# Tuning a minibinder against a ChsH2 zinc ribbon protein

The surface this binder covers is mostly a face of beta strands, where aromatic and aliphatic side chains mix with basic ones, bordered by loops and part of a helix. It belongs to a ChsH2 rubredoxin-like zinc ribbon domain-containing protein from Sulfolobaceae.

Target sequence, possibly one domain of the protein: MREEEIRELYFKYFDENKLPFIQCNKCGHKFYYPRVLCPKCGSSDIEVRFSKGLGKIFAMTKVYRKDGSYVIYGIVELEEGFRMYSNIIEESQADINRKVEVIFKEINGKKYPLFKTVTHLHNF

Starting binder, 68 residues: MVVFGFKDYNGFYHAIFKENGKYYIAVGLDEKSAKILVKKDDNKIEEETVEMAKEMMKLLKEFIPKLQ

Backbone model:
Amino acid sequence: MREEEIRELYFKYFDENKLPFIQCNKCGHKFYYPRVLCPKCGSSDIEVRFSKGLGKIFAMTKVYRKDGSYVIYGIVELEEGFRMYSNIIEESQADINRKVEVIFKEINGKKYPLFKTVTHLHNF
Amino acid sequence: MVVFGFKDYNGFYHAIFKENGKYYIAVGLDEKSAKILVKKDDNKIEEETVEMAKEMMKLLKEFIPKLQ
Repeated sequence: MREEEIRELYFKYFDENKLPFIQCNKCGHKFYYPRVLCPKCGSSDIEVRFSKGLGKIFAMTKVYRKDGSYVIYGIVELEEGFRMYSNIIEESQADINRKVEVIFKEINGKKYPLFKTVTHLHNF
Repeated sequence: MVVFGFKDYNGFYHAIFKENGKYYIAVGLDEKSAKILVKKDDNKIEEETVEMAKEMMKLLKEFIPKLQ
């Protein structure tokens, strides 16, 4: 399978509100950005899997607009053990190690995964 | 040194750049104002963040909605 075909599959999965990632069957390495060879060991024996979409903020920065409002971009570490770069929607105060969950947003006719901070008061 | 960048559909500039053999991810309103992602509140760069930038490399721009 070509790398472009995996990218097309990712966008199909985003449309289905699924967050794909890849695991190497030889070395067990998990990675988000689709490649036809494992970036750690070079094996072609890779498999697409789906994340539950739960994770934490691994790294972040705030990007301020001229009006003083801001957006957050960061690296999220998913519970499955892979990391990805994303916009982070601040529903509760974002900080390193704060819990996040995936949401899917339509932008220019395509769905993309973003993350939002999780409130800890759900069910209480 | 090897730096590529792009603007997303909201007009934010994203870049990967290399300095002293390490890769960094930066985002801002433009190239001059872009700030690197930090792992800790004191703006400290962690080796894991450098490794993440290396993994993302040329593929980052394909999964951020771009201008146009």

All structures and outcomes here come from computational prediction and assessment of the interface, not from measurement. Each step applies its swaps to the best design so far, called the reference.

1. L37F changes a binder loop leucine that rests on target A59, M60, T61, G74, I75 and Y85, here called the central patch. The swap is predicted to give a tighter binder than the starting design. F37 keeps those contacts and adds target Y73, suggesting that a flat ring covers the patch more fully. Although binder V38 loses its backbone hydrogen bond to target M60, this design becomes the reference.

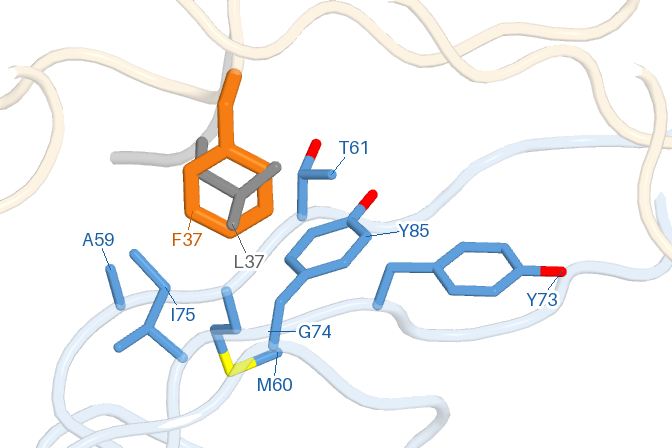
L37F with target A59, M60, T61, Y73, G74, I75 and Y85, showing the old side chain in gray, the new in orange and target residues in blue. Each close-up shows one of several predicted models, with close polar atoms joined by dashes; the description keeps to bonds found in a majority of the models.

2. L59Y replaces a binder helix leucine lying against target Y33, P34 and R35. With this swap, predicted affinity falls. The tyrosine keeps those neighbors, reaches target R7, and hydrogen-bonds to E3 and the P34 backbone. Binder F37, however, loses target A59 and M60, so accommodating the larger ring may compromise the central packing.

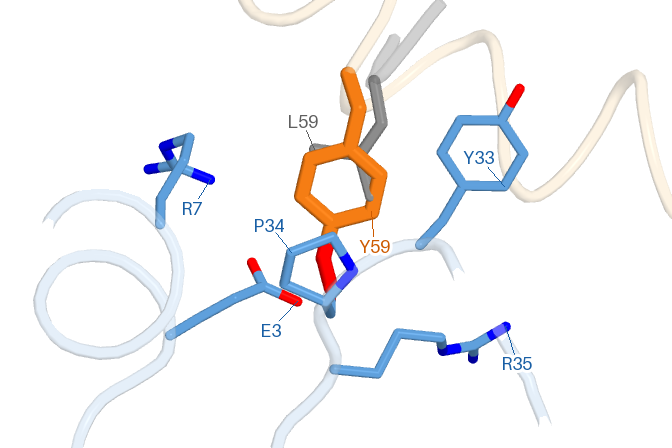
L59Y with target E3, R7, Y33, P34 and R35.

3. F12L removes a ring on the binder's second strand that contacts target V63, R65, V71 and Y73. In this model, the swap appears to leave the binder worse at binding. Leucine no longer reaches R65, and an aromatic face probably suits that arginine better than a shorter, branched chain does.

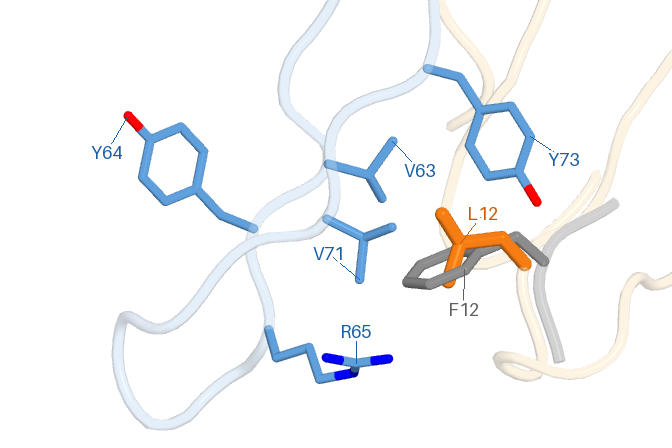
F12L with target V63, Y64, R65, V71 and Y73.

4. V38K+E46D alters two binder loop residues: V38 grazes target M60, and E46 has no lasting partner. The pair pushes predicted binding upward. The binder shifts, K38 makes a backbone hydrogen bond with M60, and D46 forms a salt bridge with target R83. Binder E48 and T49 also gain hydrogen bonds to target H29 and R83, respectively. These polar links plausibly explain the gain, though neither swap can be credited alone. Both join L37F in the reference.

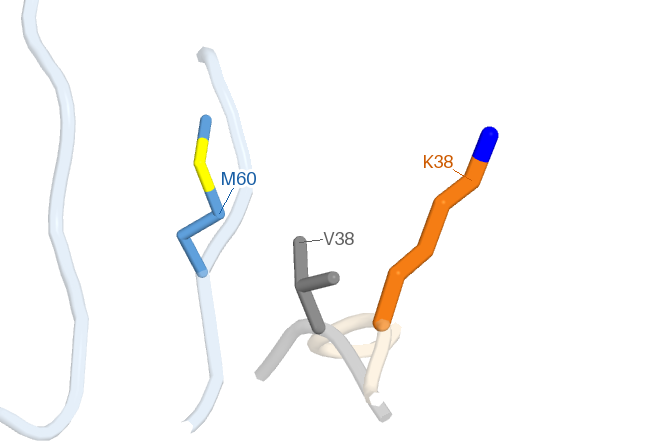
V38K beside target M60, with the old binder superimposed on the new pose.

5. I25F+L29N changes a residue on the binder's third strand that brushes target I75 and Y85, and a loop residue that brushes V63, Y64 and R65. In the prediction, the variant looks like a far worse binder than the reference. N29 hydrogen-bonds to the target Y64 backbone, while the binder moves and F25 takes over target A59, M60 and T61 from F37. The two rings may be competing for one patch.

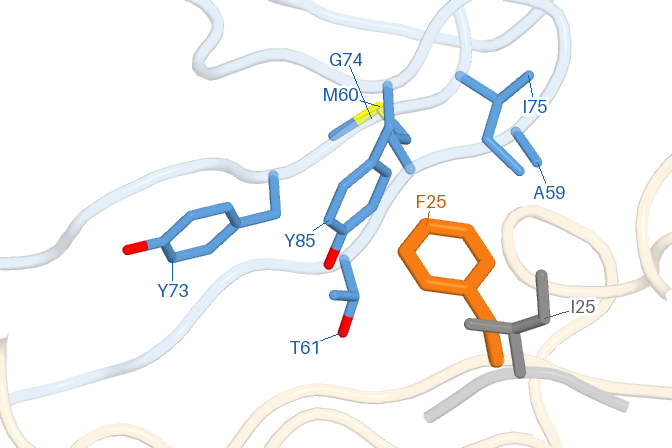
I25F with target A59, M60, T61, Y73, G74, I75 and Y85.

6. I25F+D42S pairs the same strand swap, near target I75 and Y85, with a change to a binder loop aspartate that has no consistent contact. The computed verdict is a probable large impairment. F25 again displaces F37 from part of the patch, and in the altered pose the S42 backbone bonds to target M60. Suspicion falls on the shared swap.

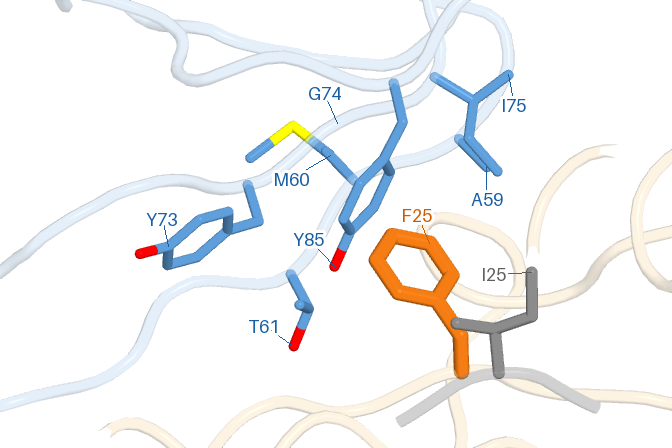
I25F against the target's central patch, including A59, M60 and T61.

7. I25F alone isolates the replacement of the isoleucine that skims target I75 and Y85. It is predicted to make the binder far looser than the reference. F25 settles on target A59, M60, T61, Y73 and Y85. As the binder shifts, its D8 loses a hydrogen bond to Y73 and its F12 leaves target R65. This swap is thus sufficient for a large loss, apparently because the extra bulk pulls the interface out of register.

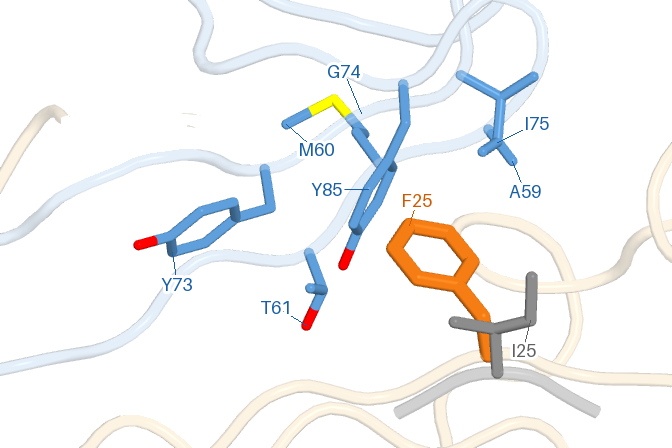
I25F among target residues including T61, Y73 and Y85.

8. F37L restores the original leucine in place of the ring spanning the central patch and target Y73. With this swap, modelled affinity falls sharply. L37 only grazes target K62, binder I25 moves onto the patch, and binder K38 loses its backbone bond to M60. Leucine did occupy the patch in the starting design, so it can fit, but it seems to hold the site less securely than phenylalanine.

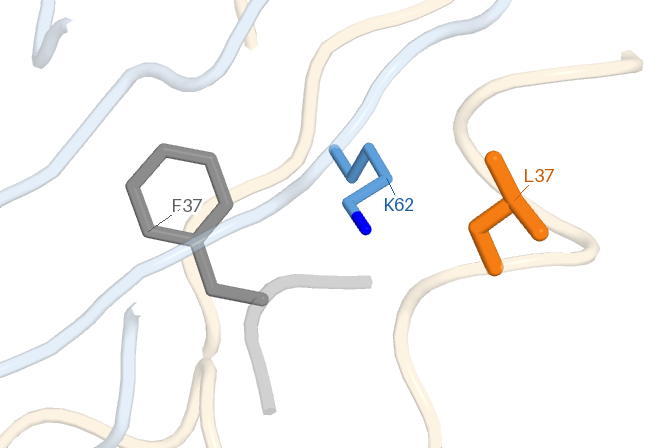
F37L beside target K62, with the old binder superimposed on the new pose.

9. F37M puts a flexible chain in place of the same ring on the central patch. In this model, it appears to leave the binder much worse at binding. M37 makes only glancing contact with target T61 and K62, and the binder slides to bring I25 onto the patch. Hydrophobic character alone is apparently not enough here.

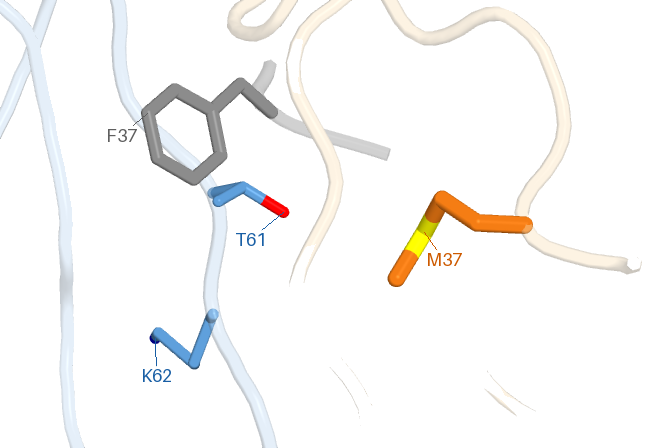
F37M beside target T61 and K62, with the old binder superimposed on the new pose.

10. I25F+M56Q combines the strand swap near target I75 and Y85 with replacement of a binder helix methionine touching Y32 and Y85. Together they push predicted binding steeply downward. Q56 lies against target M84 and Y85 and hydrogen-bonds to the Y85 backbone, while F25 again intrudes on the site of F37. Since I25F is so damaging alone, the glutamine's own effect cannot be read.

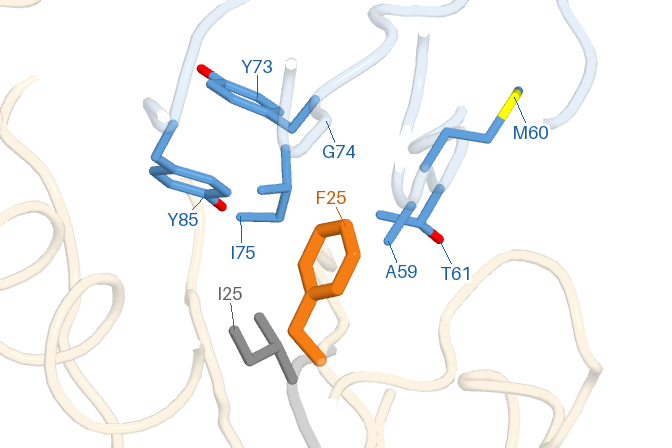
I25F facing target A59, M60, T61, Y73, G74, I75 and Y85.

11. V27S+M52F changes a binder strand valine resting on target V63 and Y73, and a helix methionine resting on R83, M84 and Y85. The modelled variant looks like a much worse binder than the reference. In a shifted pose, S27 hydrogen-bonds to target T61 and Y85, and F52 meets H29 instead of the methionine's partners. Lost nonpolar packing at either position could be responsible.

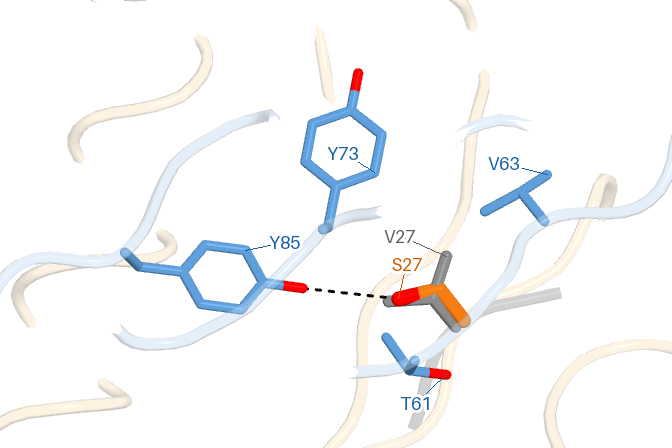
V27S with target T61, V63, Y73 and Y85.

12. T49D replaces a binder helix threonine that touches target I75 and hydrogen-bonds to R83. The prediction is a probable impairment. D49 forms a salt bridge with R83 but leaves I75, while binder D46 loses its own bridge to R83 and E48 its bond to target H29. The new charge seems merely to trade one salt bridge for another, at the expense of neighboring contacts.

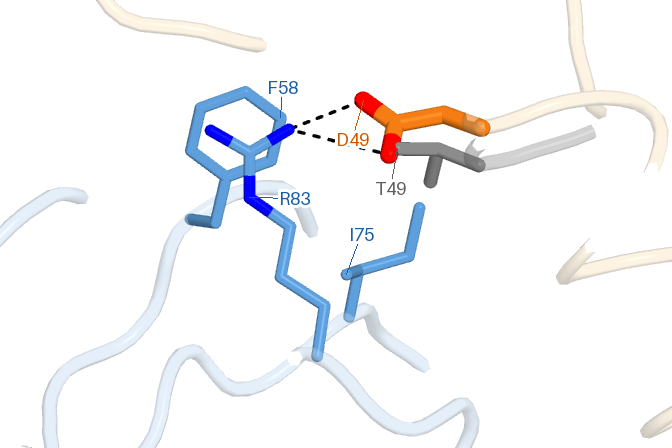
T49D with target F58, I75 and R83.

13. L59R changes the binder leucine that now rests on target Y33. It is expected to make the binder looser than the reference. R59 keeps Y33, forms a salt bridge with target E3 and bonds to the P34 backbone, but sits near the positive R7. Repulsion may contribute, although the loss with neutral tyrosine suggests that this site generally disfavors larger, polar side chains.

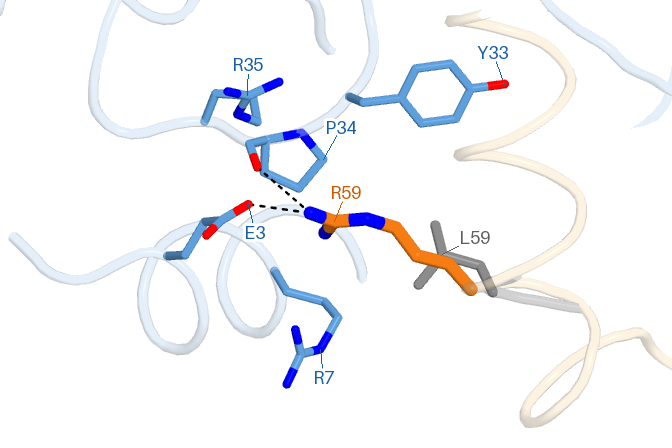
L59R with target E3, R7, Y33, P34 and R35.

14. M57Q+K66I alters a binder helix methionine lying on target Y85 and a loop lysine that skims I107. In this model, the pair appears to leave the binder far worse at binding. I66 settles against I107, but Q57 holds no lasting contact, and the binder slips, bringing I25 onto the central patch. Lost packing against Y85 is a plausible cause, though the swaps are not tested separately.

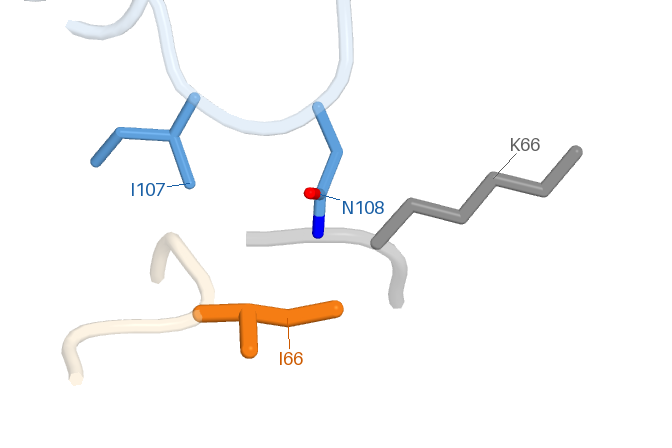
K66I beside target I107 and N108, with the old binder superimposed on the new pose.

15. F37Y adds a hydroxyl to the binder ring covering the central patch. The swap appears to leave the modelled binder much worse at binding. The pose changes, Y37 only brushes target T61, K62 and Y64, and binder K38 loses its bond to M60. The patch probably offers the hydroxyl too little room or no suitable partner.

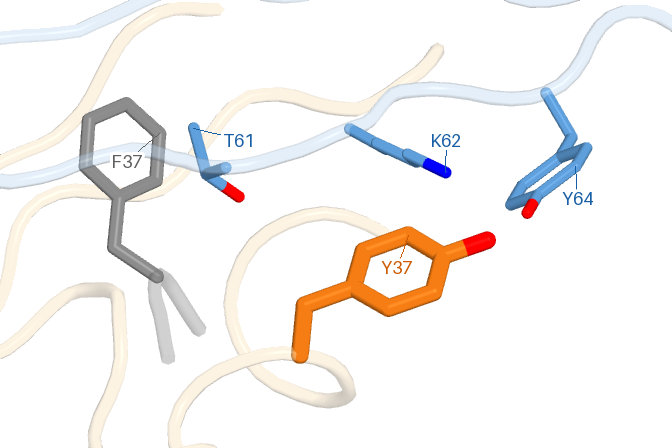
F37Y beside target T61, K62 and Y64, with the old binder superimposed on the new pose.

16. F37M+M52W replaces both the ring on the central patch and the binder methionine against target R83, M84 and Y85. The combination pushes predicted binding far downward. This time M37 stays on most of the patch, and W52 contacts target Y33, I75, R83 and M84. However, binder D46 and E48 lose their links to R83 and H29. Tryptophan may crowd that polar network, but F37M already causes a large loss alone.

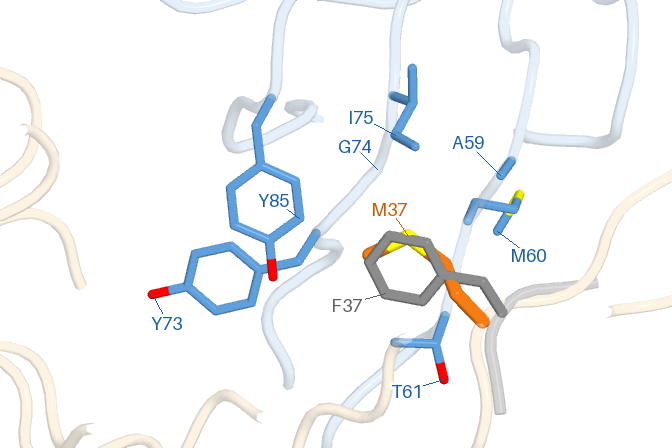
F37M with target A59, M60, T61, Y73, G74, I75 and Y85.

The best design is the reference set in step 4, L37F+V38K+E46D. It is predicted to bind far better than the start, with a confidently modelled interface.

Final sequence: MVVFGFKDYNGFYHAIFKENGKYYIAVGLDEKSAKIFKKKDDNKIDEETVEMAKEMMKLLKEFIPKLQ

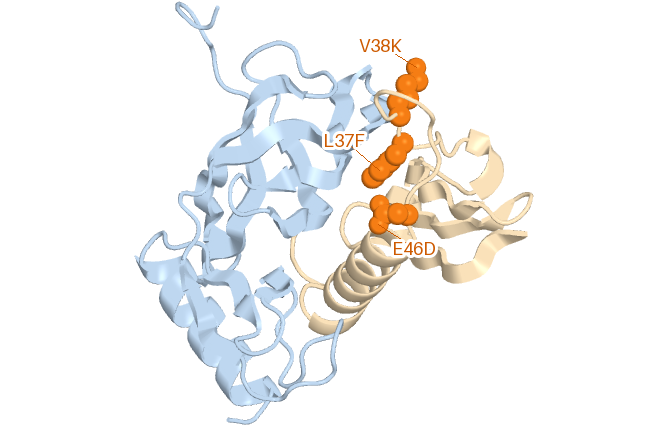
The final complex, with the target in pale blue, the binder in pale orange and side chains that differ from the start as orange spheres.

The predictions favor phenylalanine at binder position 37, covering the central patch and target Y73, over leucine, methionine or tyrosine. Around it, they favor an aromatic residue at 12 reaching target R65, a modest aliphatic one at 25, and leucine at 59 against target Y33. The preferred pose also keeps nonpolar binder V27 on target V63 and Y73, and methionines 52, 56 and 57 around target Y85, although these positions are tested only in pairs of swaps. Polar links complete the interface: binder D8 to target Y73, H14 to Y85, the K38 backbone to M60, E48 to H29, and D46 and T49 to R83.

The predictions argue against a competing ring at binder position 25, a rival acid at 49 and large polar side chains at 59. On this target, a new local contact seems a poor trade when it dislodges F37 or breaks the network around target R83.